The target is a bacterial hydrogenase formation chaperone of the HypC/HybG/HupF family. Its site is a patch of strands and adjoining loops, and the binder is a 123-residue nanobody.

Target sequence: MCLAIPGELVSIDASGVMPMGVVRFAGVSRTVCLACTPEARVGDYVVVHAGYAMAVVDAAAAQETLALLGQ

Starting nanobody: QLQLVESGGGLVQAGGSLRLSCTASGFPLAMGWFRQGPGKEREFVASISVLDGSTYYADSVKGRFTISRDNAKNTLYLQMNSLKSEDTAVYYCAASNIQYLRPSTRVEDFSYWGKGTRVTVSS

Modelled complex:
Amino acid sequence: MCLAIPGELVSIDASGVMPMGVVRFAGVSRTVCLACTPEARVGDYVVVHAGYAMAVVDAAAAQETLALLGQ
Amino acid sequence: QLQLVESGGGLVQAGGSLRLSCTASGFPLAMGWFRQGPGKEREFVASISVLDGSTYYADSVKGRFTISRDNAKNTLYLQMNSLKSEDTAVYYCAASNIQYLRPSTRVEDFSYWGKGTRVTVSS
Repeated sequence: MCLAIPGELVSIDASGVMPMGVVRFAGVSRTVCLACTPEARVGDYVVVHAGYAMAVVDAAAAQETLALLGQ
Repeated sequence: QLQLVESGGGLVQAGGSLRLSCTASGFPLAMGWFRQGPGKEREFVASISVLDGSTYYADSVKGRFTISRDNAKNTLYLQMNSLKSEDTAVYYCAASNIQYLRPSTRVEDFSYWGKGTRVTVSS
């Protein structure tokens, strides 16, 4: 079973052709493309796959998922 | 490429008001005003997050200065009221294509700068 781990969007960089964001997971960060989630804003939680934010998820649901994973 | 042009500086008596303008050639995610007084380092005055309109102020200007933006004119404003001699400085417009979760209040947060407009407050 593949679990989608949500992360917090902590920055947006719109300087390039593709909007990019830094997503924070428990102690690590990843730079992801935001082209598939143009509605995402800093402070939102997003699910990341293959270097893209794929969905903006509810903060309560995100915290529940992180709790299940021992985060 | 984002270009910033300030205007509206000048000489004003203490207690007076002045409105600065900054026209941008692009659409940044954050904009702000900084100032540099004689012999001092550049310091934060105010900033605005373009996407959600949130504003932030240095403590020294809260209640006296108001930052605002007209999206249709792509113009940033700084309304300066109750001016003091300590407000004398060159005022710089600043912009960034990066928005952070924290307020953008540091010189390092901004990549684009205007050439500045001088404000002199006489007593």

Every structure and outcome here is computed, and nothing comes from measurement. Numbering is sequential along each chain and follows no antibody scheme.

The site comprises target Glu8, Val10 to Ser15, and Arg41 to Gly43. Nanobody residues 97 to 101 run alongside it, making backbone hydrogen bonds. Each mutant is made from, and compared with, the template, meaning the best nanobody so far.

## Mutant 1

Problem: Nanobody Ser111 has no lasting contact with the target. What does Ser111Asn do?

Solution: It ranks far lower, and the nanobody can no longer be placed reliably. The contacts do not explain why.

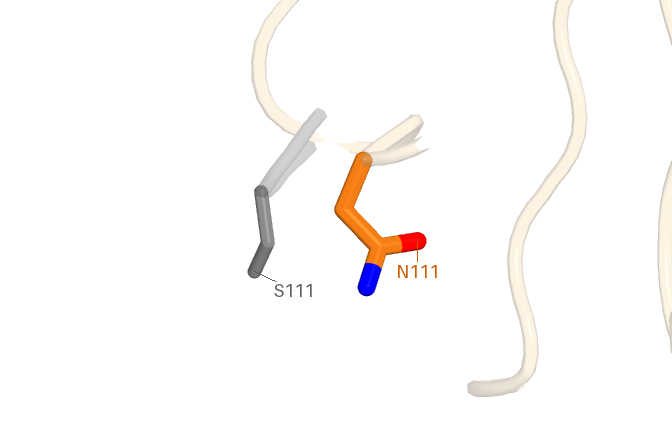
Ser111Asn, with the old side chain gray and the new one orange; target residues, blue in close-ups, are too distant to appear here. Here and below, any dashes link polar atoms that lie close in one sampled model; a bond that most other predictions lack is treated as absent in the text.

## Mutant 2

Problem: Nanobody Gln99 shares a backbone hydrogen bond with target Ile12 and touches target Val42. How does Gln99Leu fare?

Solution: The edit is predicted to be strongly deleterious, leaving no credible complex. Leucine has the same backbone groups, so glutamine's polar tip or shape probably matters.

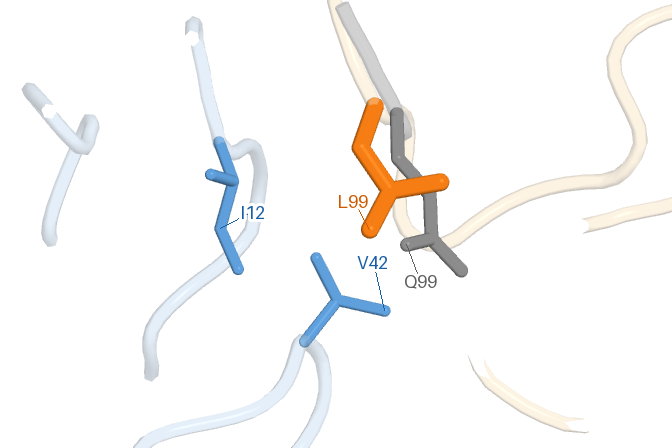
Gln99Leu, overlaid on the template's pose, with target Ile12 and Val42.

## Mutant 3

Problem: Nanobody Pro28 has no steady partner, Leu51 touches target Arg41, and Asn97 bonds to the backbone of target Ala14 and touches target Ser15. What comes of Pro28Thr/Leu51Asp/Asn97Arg?

Solution: This mutant ranks higher and becomes the template. The edited positions keep their contacts, while nanobody Phe27 gains target Ala14 and nanobody Leu29 loses target Ile12. Aspartate may complement the positive charge of target Arg41, but this mutant alone cannot assign credit.

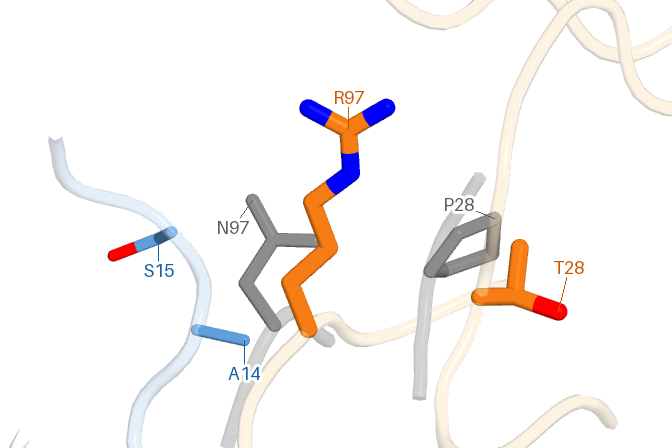
Asn97Arg and Pro28Thr, with target Ala14 and Ser15.

## Mutant 4

Problem: Nanobody Ser49 makes no regular contact with the target. What does Ser49Ile change?

Solution: It is predicted to be beneficial and is carried forward. Ile49 also stays off the target, so the effect may be indirect, perhaps through packing within the nanobody.

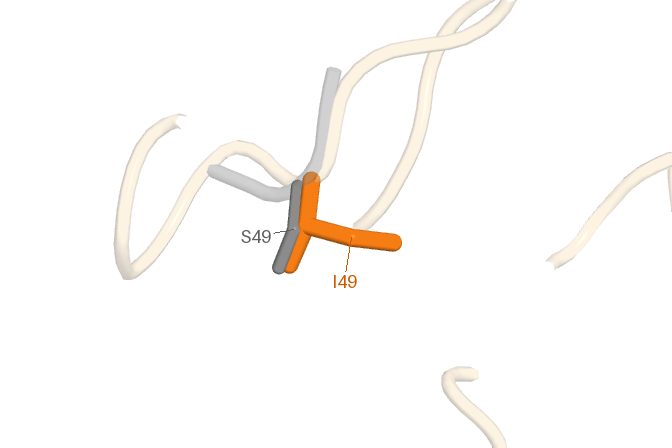
Ser49Ile, with no target residue near enough to show.

## Mutant 5

Problem: Nanobody Leu101 bonds to the backbone of target Val10 and rests against target Val10 and Val42. How does Leu101Ile compare?

Solution: It ranks higher, and Ile101 joins the template. The same contacts hold, and nanobody Leu29 picks up contact with target Ala14. Isoleucine branches close to the backbone, which may favor a strand shape and fit the valines better.

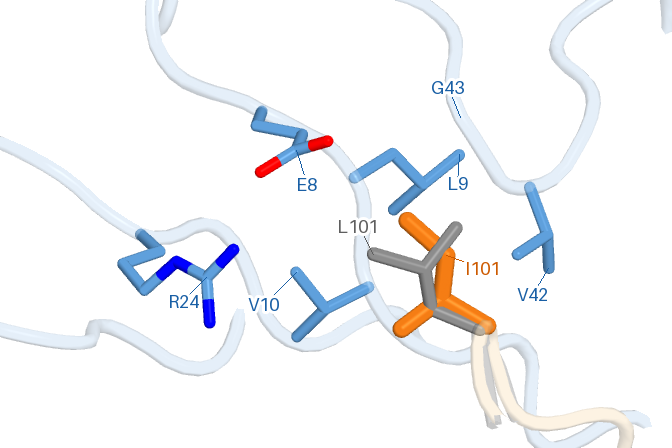
Leu101Ile, with target residues including Val10 and Val42.

## Mutant 6

Problem: Nanobody Asp51 now forms a salt bridge with target Arg41, Ile101 meets target Val10 and Val42, and Phe110 has no steady partner. What follows from Asp51Arg/Ile101Leu/Phe110Tyr?

Solution: The combination ranks far lower. Nanobody Arg51 brings a like charge near target Arg41, nanobody Leu101 lacks the backbone bond, and nanobody Leu29 leaves target Ala14. Repulsion plausibly contributes, though the edits are not separated.

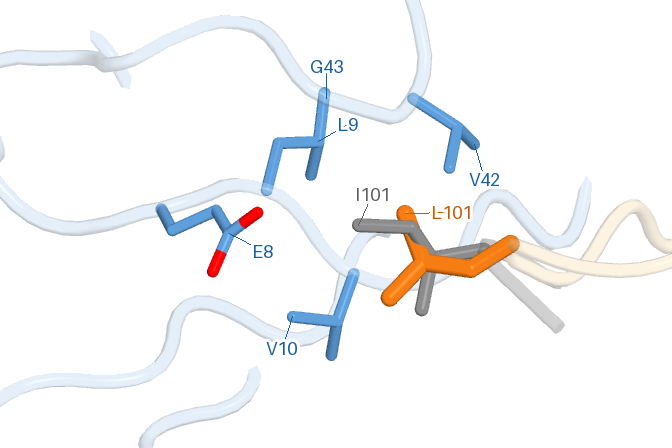
Ile101Leu, with target Glu8, Leu9, Val10, Val42 and Gly43.

## Mutant 7

Problem: Asp51Leu restores the starting residue at the position paired with target Arg41. How does it rank?

Solution: It ranks far lower. Leucine touches the arginine without a salt bridge, the likely cost. Nanobody Leu29 gains target Ile12, while nanobody Tyr100 loses target Ser11.

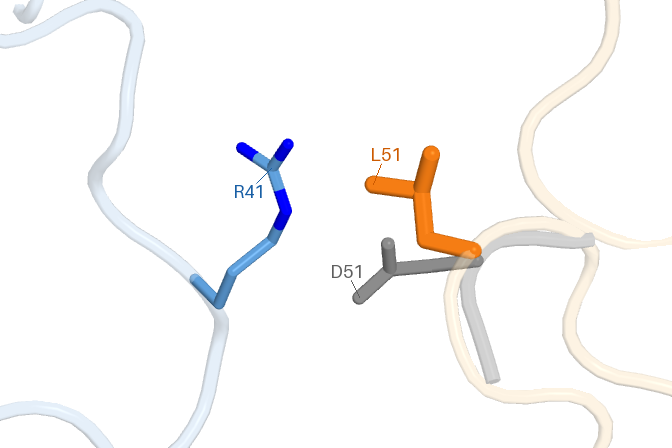
Asp51Leu beside target Arg41.

## Mutant 8

Problem: Nanobody Asp51 pairs with target Arg41, Ile98 touches target Asp13, and Ile101 meets target Val10 and Val42. What about Asp51Phe/Ile98Val/Ile101Leu?

Solution: The set is predicted to be deleterious. Packing and the backbone bond survive, and nanobody Leu29 gains target Ile12, but the salt bridge disappears. That loss may contribute, along with the return to leucine.

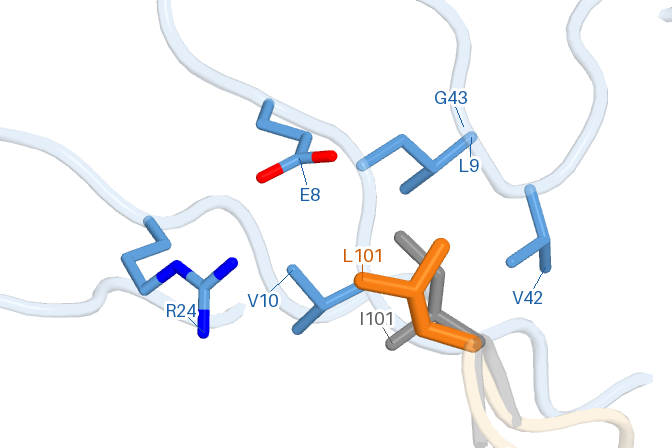
Ile101Leu, with target residues including Val10, Arg24 and Val42.

## Mutant 9

Problem: Nanobody Arg97 contacts target Ala14 and Ser15, Ile98 touches target Asp13, and Tyr100 touches target Ser11. What does Arg97Lys/Ile98Lys/Tyr100Val do?

Solution: It ranks far lower, with no dependable placement on the target. Changing three close neighbors may disrupt the segment's packing, but no single edit can be blamed.

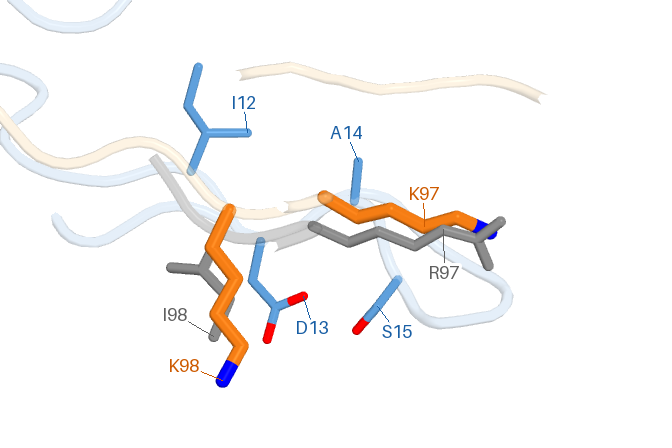
Arg97Lys and Ile98Lys, with target Ile12 to Ser15.

## Mutant 10

Problem: Nanobody Asp51 pairs with target Arg41, Arg97 contacts target Ala14 and Ser15, and Val107 has no steady partner. How does Asp51Asn/Arg97Ser/Val107Pro fare?

Solution: Together the edits are predicted to be strongly deleterious. Ser97 keeps arginine's contacts, but Asn51 forms no salt bridge, one possible cause among several. Nanobody Tyr100 loses target Ser11, and nanobody Leu29 gains target Ile12.

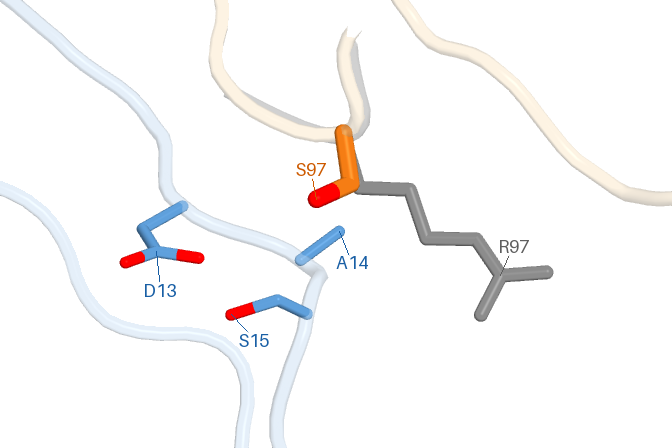
Arg97Ser, with target Asp13, Ala14 and Ser15.

## Mutant 11

Problem: Nanobody Thr28 has no lasting contact, Leu29 touches target Ala14, and Asp51 pairs with target Arg41. What happens with Thr28Ala/Leu29Tyr/Asp51Arg?

Solution: The mutant ranks far lower, and its position on the target is uncertain. Charge repulsion or tyrosine's bulk could be responsible.

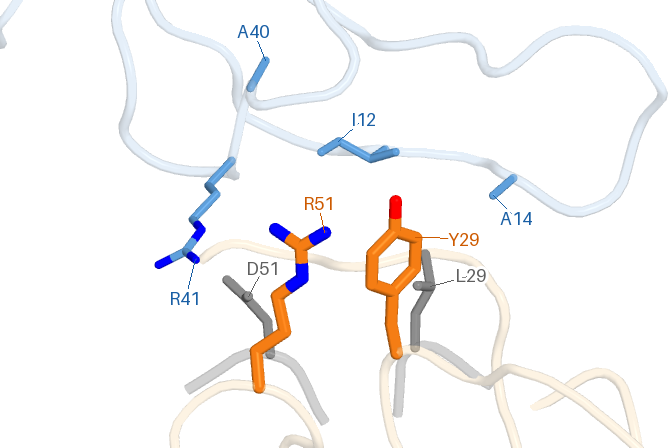
Leu29Tyr and Asp51Arg, with target Ile12, Ala14, Ala40 and Arg41.

## Mutant 12

Problem: Asp51Phe puts an aromatic ring in place of the acid paired with target Arg41. What is its effect alone?

Solution: It ranks lower. Phe51 touches the arginine without a salt bridge, and nanobody Leu29 gains target Ile12. The drop is smaller than with leucine, perhaps because an aromatic ring can interact favorably with a positive charge.

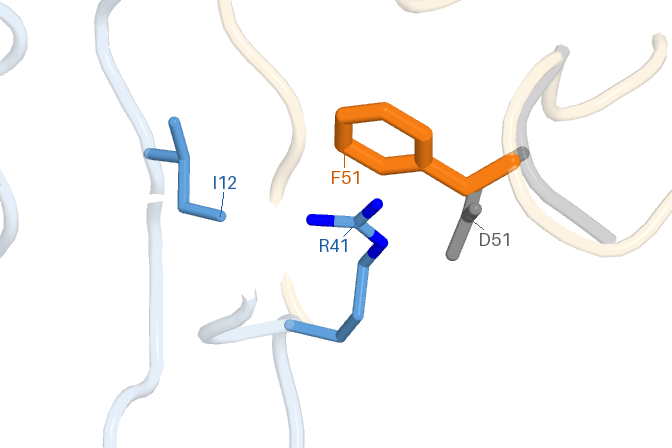
Asp51Phe, with target Ile12 and Arg41.

## Mutant 13

Problem: Asp51Asn gives target Arg41 an amide neighbor of similar size to the acid. How does it compare?

Solution: The edit is predicted to be strongly deleterious. Contact remains but the salt bridge goes, suggesting that aspartate's charge matters more than its shape.

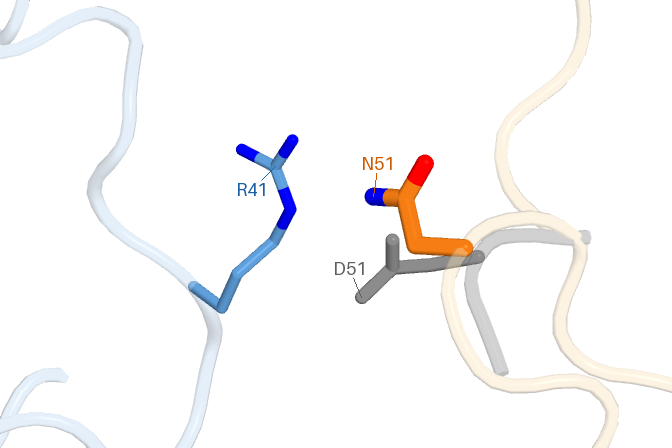
Asp51Asn beside target Arg41.

## Mutant 14

Problem: Nanobody Arg97 contacts target Ala14 and Ser15, Tyr100 touches target Ser11, and Ile101 meets target Val10 and Val42. What comes of Arg97Glu/Tyr100Gly/Ile101Val?

Solution: It ranks far lower, and no convincing complex emerges. Charge reversal, glycine's flexibility and reduced packing could each play a part.

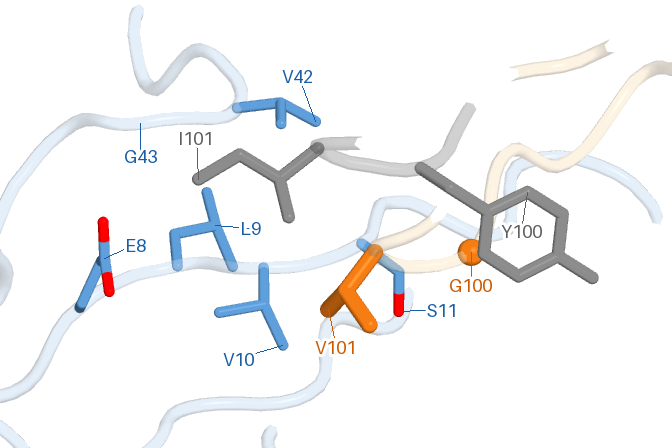
Ile101Val and Tyr100Gly, overlaid on the template's pose, with target residues including Val10, Ser11 and Val42.

## Mutant 15

Problem: Nanobody Tyr100 lies against target Ser11. What does Tyr100Ile do?

Solution: This single edit ranks far lower, with no reliable binding arrangement predicted. Hydrophobicity alone seems insufficient here, and tyrosine's ring or hydroxyl may be needed.

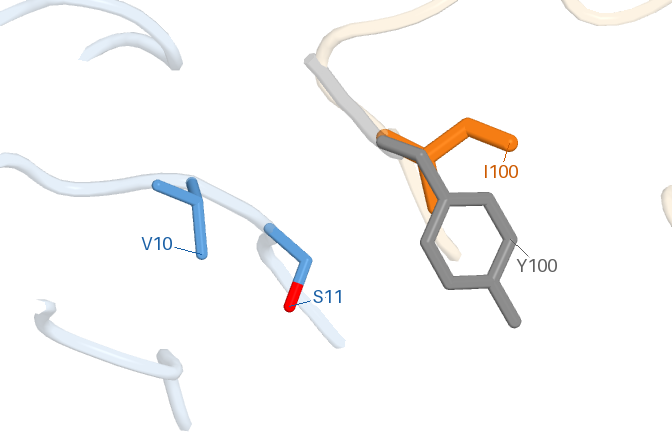
Tyr100Ile, with target Val10 and Ser11.

## Mutant 16

Problem: Nanobody Arg97 bonds to the backbone of target Ala14 and touches target Ser15. How does Arg97Asp fare?

Solution: It is predicted to be strongly deleterious, leaving the nanobody's placement unresolved. Nearby target Asp13 may repel an acid. Consistent with this, designs with asparagine or serine here keep their pose, while the one with glutamate does not.

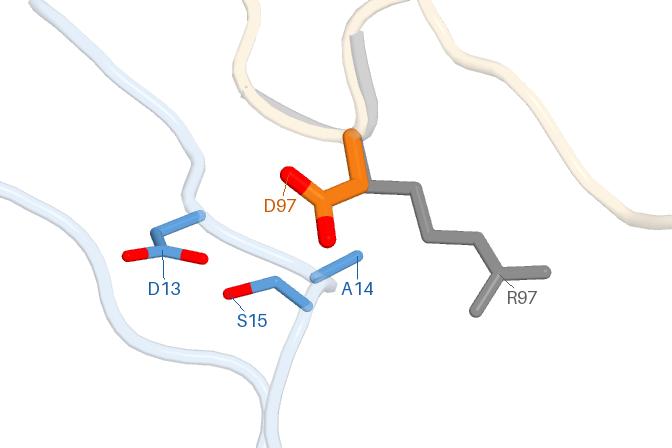
Arg97Asp, overlaid on the template's pose, with target Asp13, Ala14 and Ser15.

## Mutant 17

Problem: Nanobody Ile101 bonds to the backbone of target Val10 and lies against target Val10 and Val42. What follows from Ile101Pro?

Solution: The mutant ranks far lower. Pro101 still touches target Val10 but loses the bond and target Val42. Nanobody Leu29 shifts from target Ala14 to Ile12, and nanobody Tyr100 loses target Ser11. Proline lacks a backbone amide hydrogen, which probably breaks the strand pairing here.

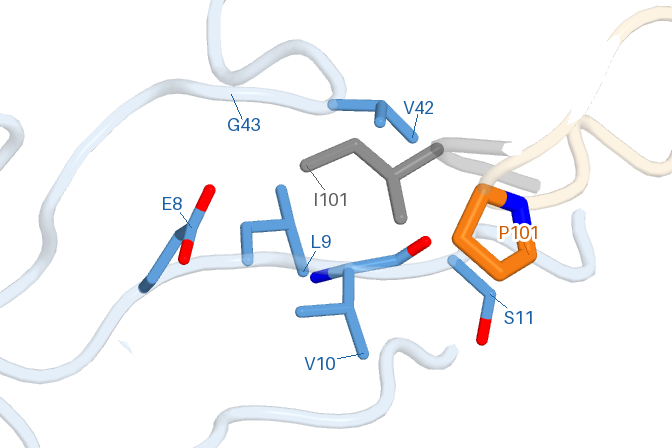
Ile101Pro, with target residues including Val10, Ser11 and Val42.

## The final design

The best design carries Pro28Thr/Ser49Ile/Leu51Asp/Asn97Arg/Leu101Ile. It ranks far higher than the start, and its interface is predicted with moderate confidence.

Final sequence: QLQLVESGGGLVQAGGSLRLSCTASGFTLAMGWFRQGPGKEREFVASIIVDDGSTYYADSVKGRFTISRDNAKNTLYLQMNSLKSEDTAVYYCAASRIQYIRPSTRVEDFSYWGKGTRVTVSS

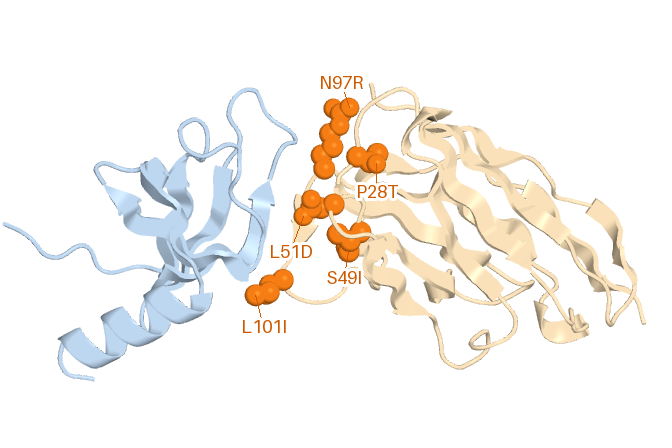
The final complex, with the target pale blue, the nanobody pale orange, and side chains that differ from the start as orange spheres.

## What this target wants

The predictions favor an extended nanobody segment whose positions 97, 99 and 101 make backbone hydrogen bonds with target Ala14, Ile12 and Val10, respectively. The preferred segment has arginine at 97, glutamine at 99, tyrosine at 100, and isoleucine at 101 against the target's valines. Nanobody Ile98 touches target Asp13, and nanobody Phe27 and Leu29 touch target Ala14, but none is tested alone.

They also favor aspartate at nanobody position 51, facing target Arg41, and isoleucine at 49, outside the interface. They disfavor neutral or positive residues at 51, acids at 97, leucine at 99, isoleucine at 100, proline at 101 and, for unclear reasons, asparagine at 111.